Researcher: The target is the CRISPR-associated endoribonuclease Cas2 from Desulfovibrio: MDGHYLVLYDIADNRRLARAASIVLDYGVRVQRSVYEVYLTQHTLQVLQCRLAAVIDPEEDGVKIFPLCESCAGRRRACGATLPQASEPLPWTVI

The starting design is an 83-residue minibinder: SRSLAIRVHRRTVRFVRRFKRRHPRIHAIVFVERDKHGNYVININIEFPSRRVGRIFRRLNRRHVRRLGLPSSVRVELEEFFN

Here is the predicted structure of the unmutated complex.
């Protein structure tokens, strides 16, 4: 499924954390500590999953990836100053 | 500005769609984000069937971006993937 996703991770080691962040930032933006909104095709979803799997320790770390449909994205709510554009939708298009 | 970023996104989508007509096996997502300084970034995340097609796109994309004449508050970035 092509489109918009949330990526969340909980990584126990600072070196692995830095590597994971660098990987995910290739696909989108950080919206919270360890939380990203990304944009993936079916292929780049698989690539992202493989790249993250190569970096994390499966016994200490966890990664979750959720699709974020257009309706759900439009209903996002935010509080606090740390979110760059949490409530304002910006356009995206699959080609 | 936000309105400029939306116009750049629309023009960039049009550009990538024209490229896909000639290279139908590419797959792309074009999306807008804000960086940590509040500037707008139009990202082209694009998968090419070959490095040759990628080189053609990169050359055309430099021309596309140049023609937009963007201020410092808006930029276009390219992330390439090969399959």
């Amino acid at each position: 499924m092509d489109g918009h996703y949330l990526v969340l991770y909980d990584i126990a080691d600072n070196r692995r954390l830095a590597r994971a962040a660098s990987i995910v930032l290739d696909y989108g933006v950080r919206v919270q500590r360890s939380v990203y909104e990304v944009y993936l095709t079916q292929h780049t979803l698989q690539v992202l999953q493989c790249r993250l799997a190569a970096v994390i320790d499966p016994e200490e770390d966890g990664v979750k990836i959720f699709p974020l449909c257009e309706s759900c994205a439009g209903r996002r709510r935010a509080c606090g100053a740390t979110l760059p554009q949490a409530s304002e939708p910006l356009p995206w298009t699959v080609i | 500005s936000r309105s400029l970023a939306i116009r750049v996104h629309r023009r960039t989508v049009r550009f990538v769609r024209r490229f896909k007509r000639r290279h139908p096996r590419i797959h792309a997502i074009v999306f807008v984000e804000r960086d940590k300084h509040g500037n707008y970034v139009i990202n082209i995340n694009i998968e090419f069937p070959s490095r040759r097609v990628g080189r053609i796109f990169r050359r055309l994309n430099r021309r596309h971006v140049r023609r937009l004449g963007l201020p410092s508050s808006v930029r276009v970035e390219l992330e390439e993937f090969f399959n």

How does it sit?

Modeller: All structures and effects here come from computational prediction, and none has been confirmed by experiment. The binder's first strand pairs with the target's C-terminal stretch: binder Ala28, Val30 and Val32 make backbone hydrogen bonds to target Ile95, Thr93 and Pro91. The binder's first helix lies along the same stretch, while its other strands face target Asp26, Tyr27, His43 and Thr44.

Researcher: With that design as the reference, what does E79N do?

Modeller: Binder Glu79, in the third strand, lies near the like-charged target Asp26. Predicted affinity is essentially unchanged, so the reference stays. Asn79 only grazes Asp26, and binder Arg2 loses its packing against target Glu88. Any relief from removing the repulsion seems small or offset.

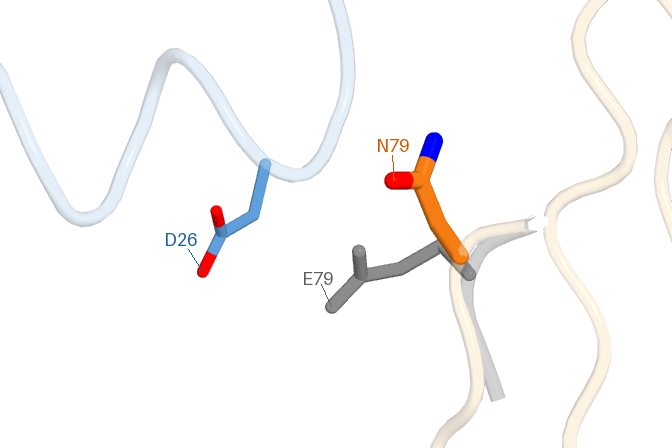
E79N near target Asp26, with the old side chain gray, the new one orange and target residues blue. Only one of the repeated predictions is pictured each time, with dashes for its possible hydrogen bonds; only those that persist from model to model count as bonds in the text.

Researcher: What about N45L?

Modeller: Binder Asn45, in the second strand, hydrogen-bonds to the backbone of target Asp26. The substitution is predicted to weaken binding and is dropped. The binder shifts, leaving Leu45 just brushing target Ala21. Leucine's side chain cannot hydrogen-bond, so a polar anchor has probably been lost.

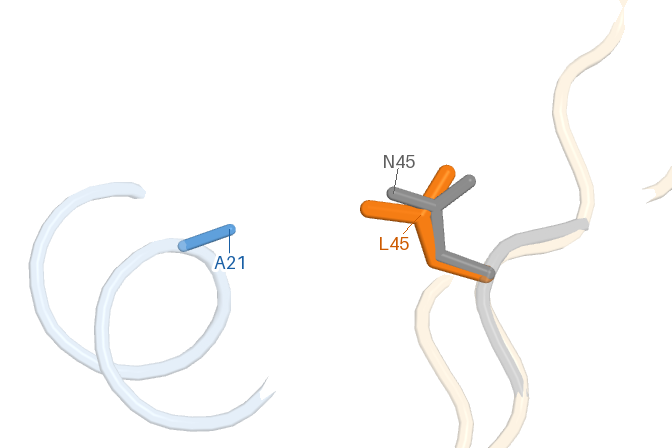
N45L with target Ala21, the old binder laid onto the new pose.

Researcher: And I6L, V32A and E33D together?

Modeller: Binder Ile6, in the first helix, rests on target Pro91. In the first strand, Val32 covers target Leu90 and Pro91, and Glu33 touches target Val29. This mutant is less likely to bind, by the model, and is set aside. In a shifted pose, Leu6 still meets Pro91, Ala32 keeps its backbone bond but loses Leu90, and Asp33 forms a salt bridge with target Arg30. Reduced nonpolar coverage may be the cost, though the three effects cannot be separated.

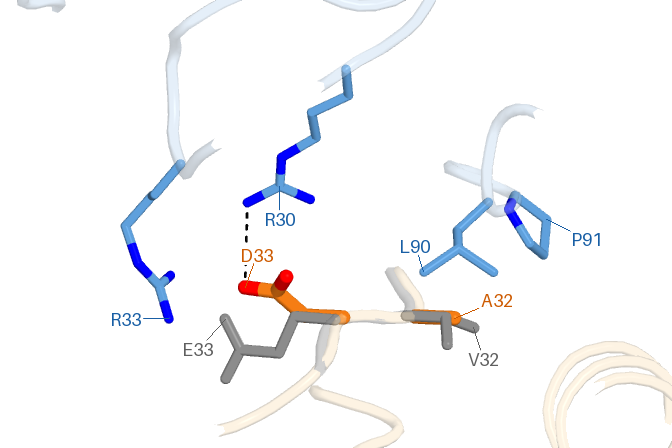
V32A and E33D with target Arg30, Arg33, Leu90 and Pro91, the old binder laid onto the new pose.

Researcher: How does a mutant with F31I, E33Y and N45S fare?

Modeller: Binder Phe31, in the first strand, lies against target Gly28, Tyr39 and Trp92, while Glu33 meets target Val29 and Asn45 bonds to target Asp26. Predicted affinity decreases, and the reference stands. The binder moves: Ile31 touches target Ala18 and Trp92, Tyr33 reaches target Arg15, and Ser45 finds no lasting partner. Losing either the ring among the target's aromatics or the Asn45 bond could contribute.

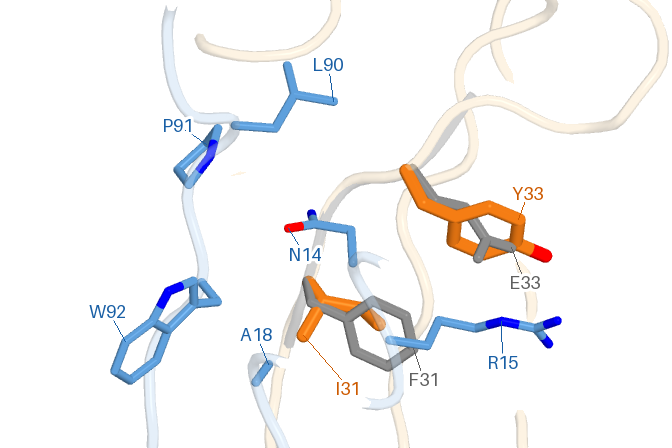
F31I and E33Y with target Asn14, Arg15, Ala18, Leu90, Pro91 and Trp92, the old binder laid onto the new pose.

Researcher: What happens with the charge reversal E47R?

Modeller: Binder Glu47, in the second strand, sits against target His43. The substitution is expected to reduce affinity and is not kept. Arg47 has no consistent target contact, the pose changes, and binder Ile29 leaves target Val94. An acid plausibly suits the histidine's surroundings better than a long, positive side chain.

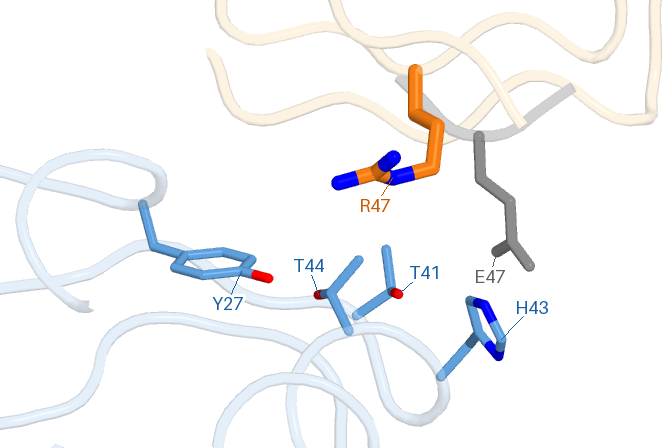
E47R with target Tyr27, Thr41, His43 and Thr44.

Researcher: And A28Q?

Modeller: Binder Ala28 pairs its backbone with target Ile95. Glutamine is predicted to destabilize the complex severely, so alanine stays. The mutant cannot be placed reliably, leaving no new contacts to interpret. Glutamine offers the same backbone groups, so my inference is that its larger side chain crowds the strand pairing.

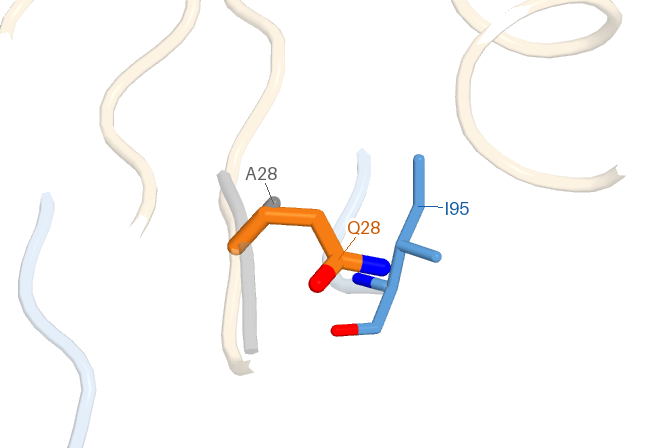
A28Q beside target Ile95, the mutant laid onto the reference pose.

Researcher: What about R17I, V32L and E33W?

Modeller: Binder Arg17, in the first helix, leans on target Ile95. Val32 contacts target Leu90 and Pro91, and Glu33 contacts target Val29. Predicted affinity decreases sharply, and the set is discarded. No trustworthy arrangement emerges. Added bulk on the pairing strand or the lost positive charge could be responsible, but neither is isolated.

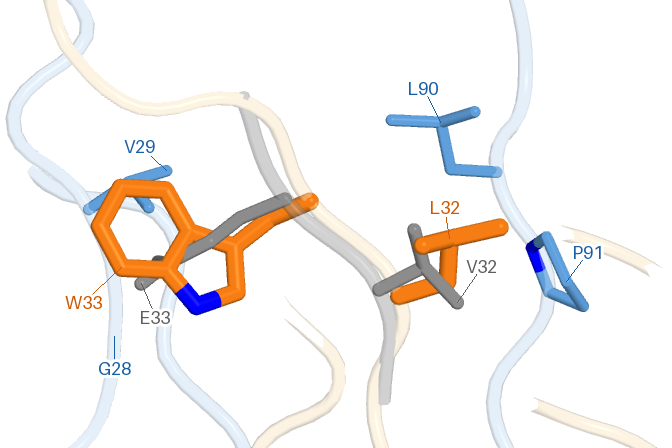
V32L and E33W with target Gly28, Val29, Leu90 and Pro91, the mutant laid onto the reference pose.

Researcher: And R2H with E33L and F81I?

Modeller: Binder Arg2, starting the first helix, forms a salt bridge with target Glu88 and bonds to the backbone of target Pro89. Glu33 meets target Val29, and Phe81, in the third strand, lies on target Tyr27 and Thr44. Together the substitutions are predicted to weaken binding, so none is kept. The placement is again uncertain. Histidine is shorter than arginine and mostly neutral, so it would probably sacrifice the salt bridge, although the other changes may matter too.

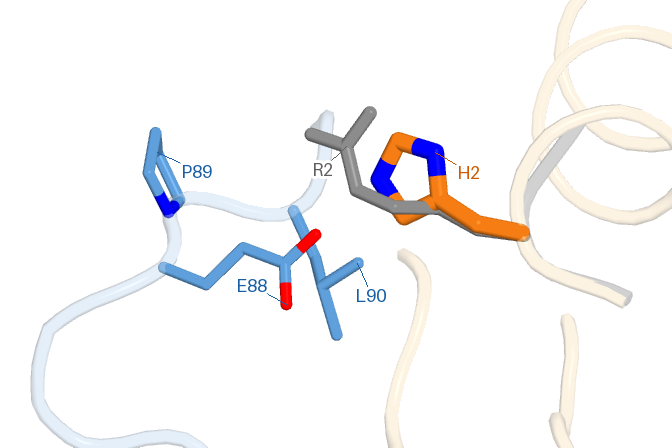
R2H with target Glu88, Pro89 and Leu90, the mutant laid onto the reference pose.

Researcher: What does H64F do?

Modeller: Binder His64, in the second helix, has no regular contact with the target. The mutant is about as likely to bind, by the model, and the reference is unchanged. Phe64 also stays clear of the target, which presumably explains the indifference.

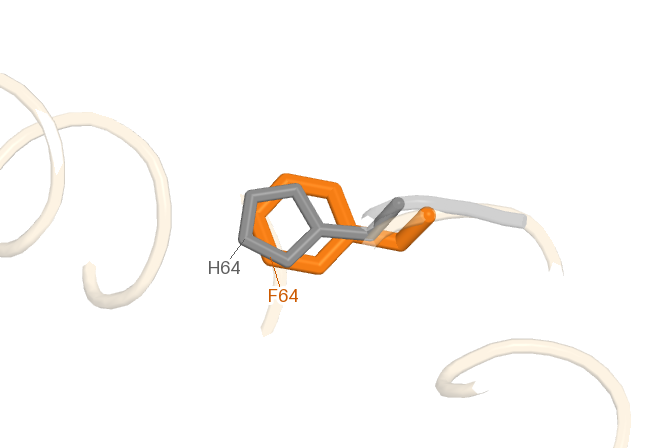
H64F, with no target residue close enough to be drawn.

Researcher: How about H9F, I29V and F81Y?

Modeller: Binder His9, in the first helix, touches target Pro91 and Trp92 and hydrogen-bonds to Thr93. Binder Ile29, in the first strand, contacts target Tyr39, Leu40, Thr41 and Val94, while Phe81 meets target Tyr27 and Thr44. The combination is expected to enhance affinity and becomes the reference. Phe9 lies across Pro91, Trp92 and Thr93, binder Val29 keeps only Tyr39, and Tyr81 hydrogen-bonds to target Asp26. A nonpolar ring may suit the proline and tryptophan, and the hydroxyl adds a polar link, but the credit belongs to the set.

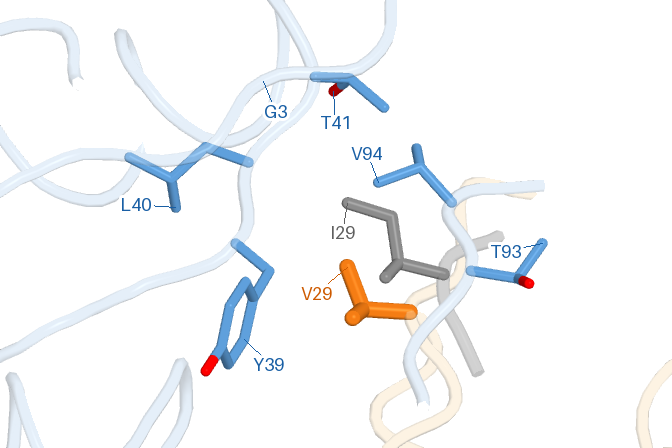
I29V with target Gly3, Tyr39, Leu40, Thr41, Thr93 and Val94.

Researcher: From that reference, what does K20I do?

Modeller: Binder Lys20, in the first helix, rests against target Ile95. Isoleucine is predicted to weaken binding greatly and is rejected. Ile20 still touches Ile95, so the contacts do not explain the drop. Ile95 ends the modelled chain, and one possibility is that lysine complements its terminal carboxylate.

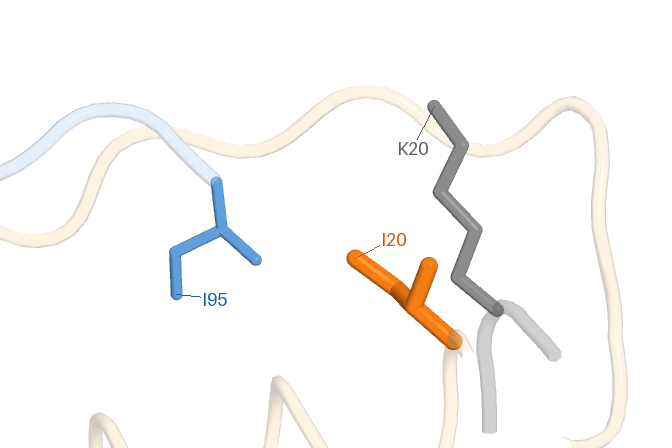
K20I beside target Ile95.

Researcher: What about N43R?

Modeller: Binder Asn43, in the second strand, has no persistent target partner. Predicted affinity decreases, so the reference keeps asparagine. Arg43 only skims target Asp26, without a salt bridge. In this setting the added charge apparently goes unpaired.

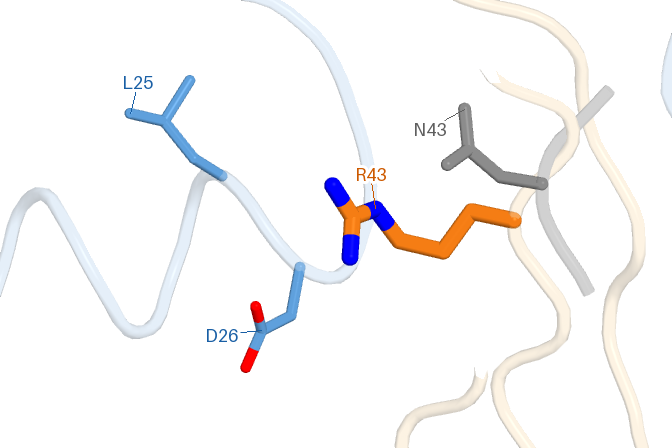
N43R with target Leu25 and Asp26.

Researcher: And F9W?

Modeller: Binder Phe9 covers target Pro91, Trp92 and Thr93. The predicted stability of the complex hardly changes, and phenylalanine is retained. Trp9 meets the same residues, which suggests the patch accepts a larger ring without rewarding it.

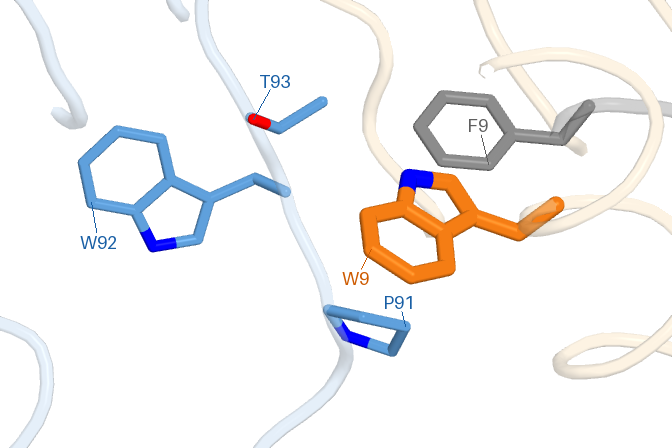
F9W with target Pro91, Trp92 and Thr93.

Researcher: What happens with V16A, K20I and I26F?

Modeller: Binder Val16 and Lys20 flank target Ile95 from the first helix, and binder Ile26, in a loop, brushes it. The mutant is far less likely to bind, by the model, and is dropped. Ala16 hardly reaches Ile95, Ile20 keeps touching it, and Phe26 has no stable target contact. K20I alone gives a large predicted loss, so the other two need not be to blame.

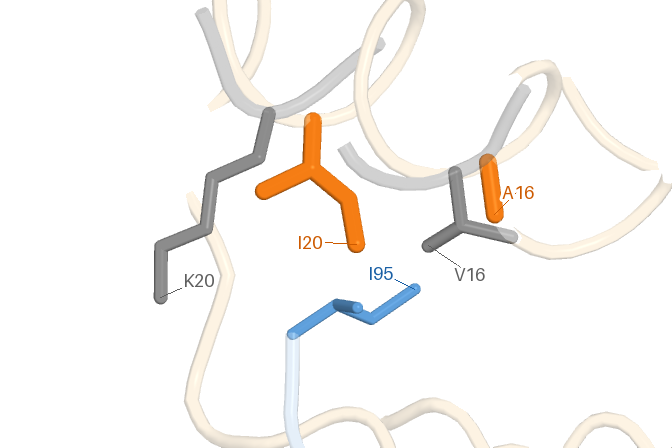
K20I and V16A around target Ile95.

Researcher: And I6V, V13M and K20N?

Modeller: Along the binder's first helix, Ile6 meets target Pro91, Val13 meets Thr93 and Lys20 meets Ile95. These substitutions are expected to reduce affinity substantially, and the reference holds. The model offers no dependable placement. Another loss without Lys20 fits a role for its charge, although the accompanying changes prevent a firm assignment.

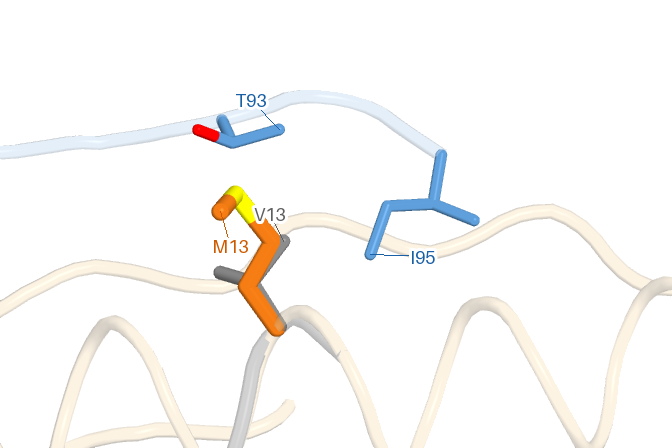
V13M with target Thr93 and Ile95, the mutant laid onto the reference pose.

Researcher: What does E33Q do alone?

Modeller: In the reference, binder Glu33 makes only glancing contact with target Val29 and Leu90. Glutamine is predicted to stabilize the complex and is carried forward. Gln33 hydrogen-bonds to the backbone of target Leu25 and Gly28. Elsewhere, binder Val29 gains target Leu40, and Tyr81 bonds to target Tyr27 and touches target Val47. The likely reason is that an amide can donate hydrogen bonds to backbone carbonyls, which glutamate cannot. The aspartate, tyrosine, tryptophan and leucine seen here in combinations all lack that amide.

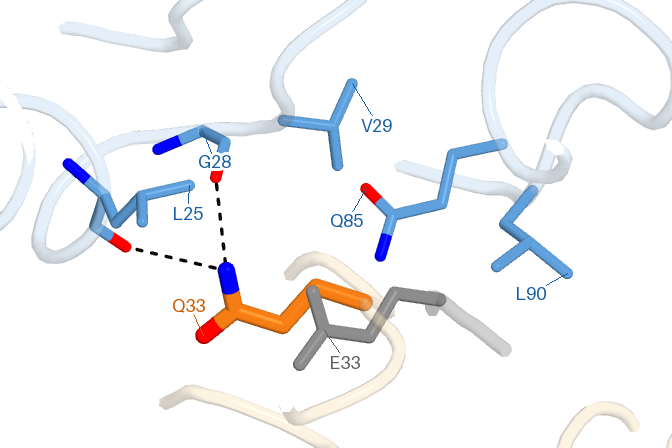
E33Q with target Leu25, Gly28, Val29, Gln85 and Leu90.

Researcher: And N43R with Gln33 in place?

Modeller: Binder Asn43 still has no settled contact with the target. This time predicted affinity increases, and the mutant becomes the reference. Arg43 lies against target Asp26, forming a salt bridge and a hydrogen bond to its backbone. Only binder position 33 distinguishes this from the earlier N43R mutant. Gln33 may seat the binder so that arginine can reach, or Glu33 may have competed for its charge.

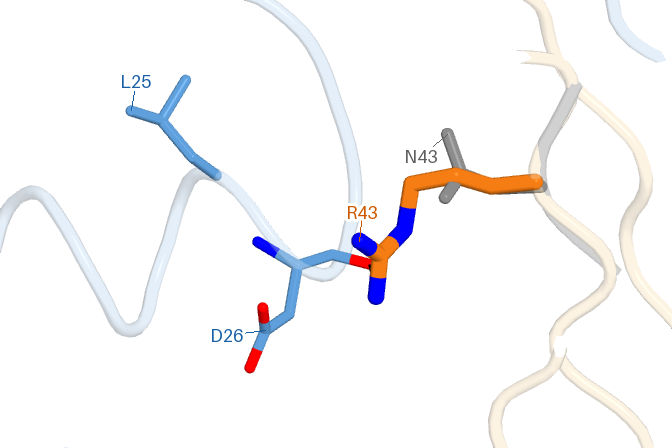
N43R on the Gln33 reference, with target Leu25 and Asp26.

Researcher: Which design is best overall?

Modeller: That one, carrying H9F, I29V, E33Q, N43R and F81Y. Its interface is confidently modelled, and it is far more likely to bind, by the model, than the starting design.

Its sequence is: SRSLAIRVFRRTVRFVRRFKRRHPRIHAVVFVQRDKHGNYVIRINIEFPSRRVGRIFRRLNRRHVRRLGLPSSVRVELEEYFN

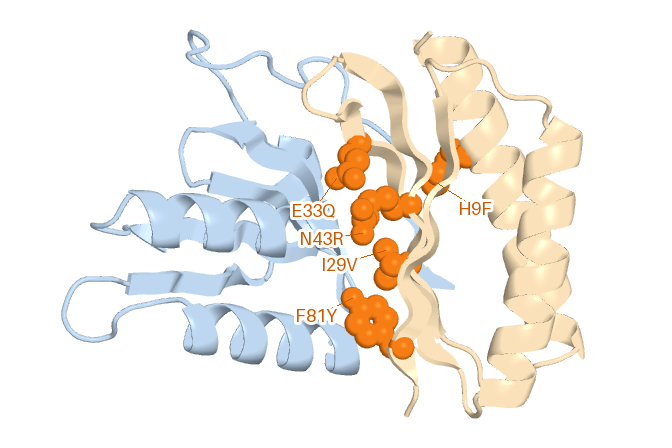
The final complex, with the target pale blue, the binder pale orange and side chains that differ from the start as orange spheres.

Researcher: So what does this target want from a binder?

Modeller: The predictions favor a strand paired with target Pro91, Thr93 and Ile95 through binder Val32, Val30 and Ala28, with a small side chain at 28. Alongside it, they favor an aromatic ring at binder position 9, Phe31 against target Tyr39 and Trp92, and lysine at 20 beside target Ile95. Binder Arg2 pairs with target Glu88, and Tyr81 lies against target Tyr27, though the evidence for these and Phe31 comes from combined substitutions.

Around target Leu25 to Gly28, the predictions favor hydrogen-bond donors: binder Gln33, Asn45 and Arg43, the arginine only with Gln33 present. Near target Thr41 and His43, they favor keeping binder Glu47. What they disfavor is bulk at binder position 28, arginine at 47, and hydrophobic replacements for Lys20 or Asn45, even where the new side chain still touches the target.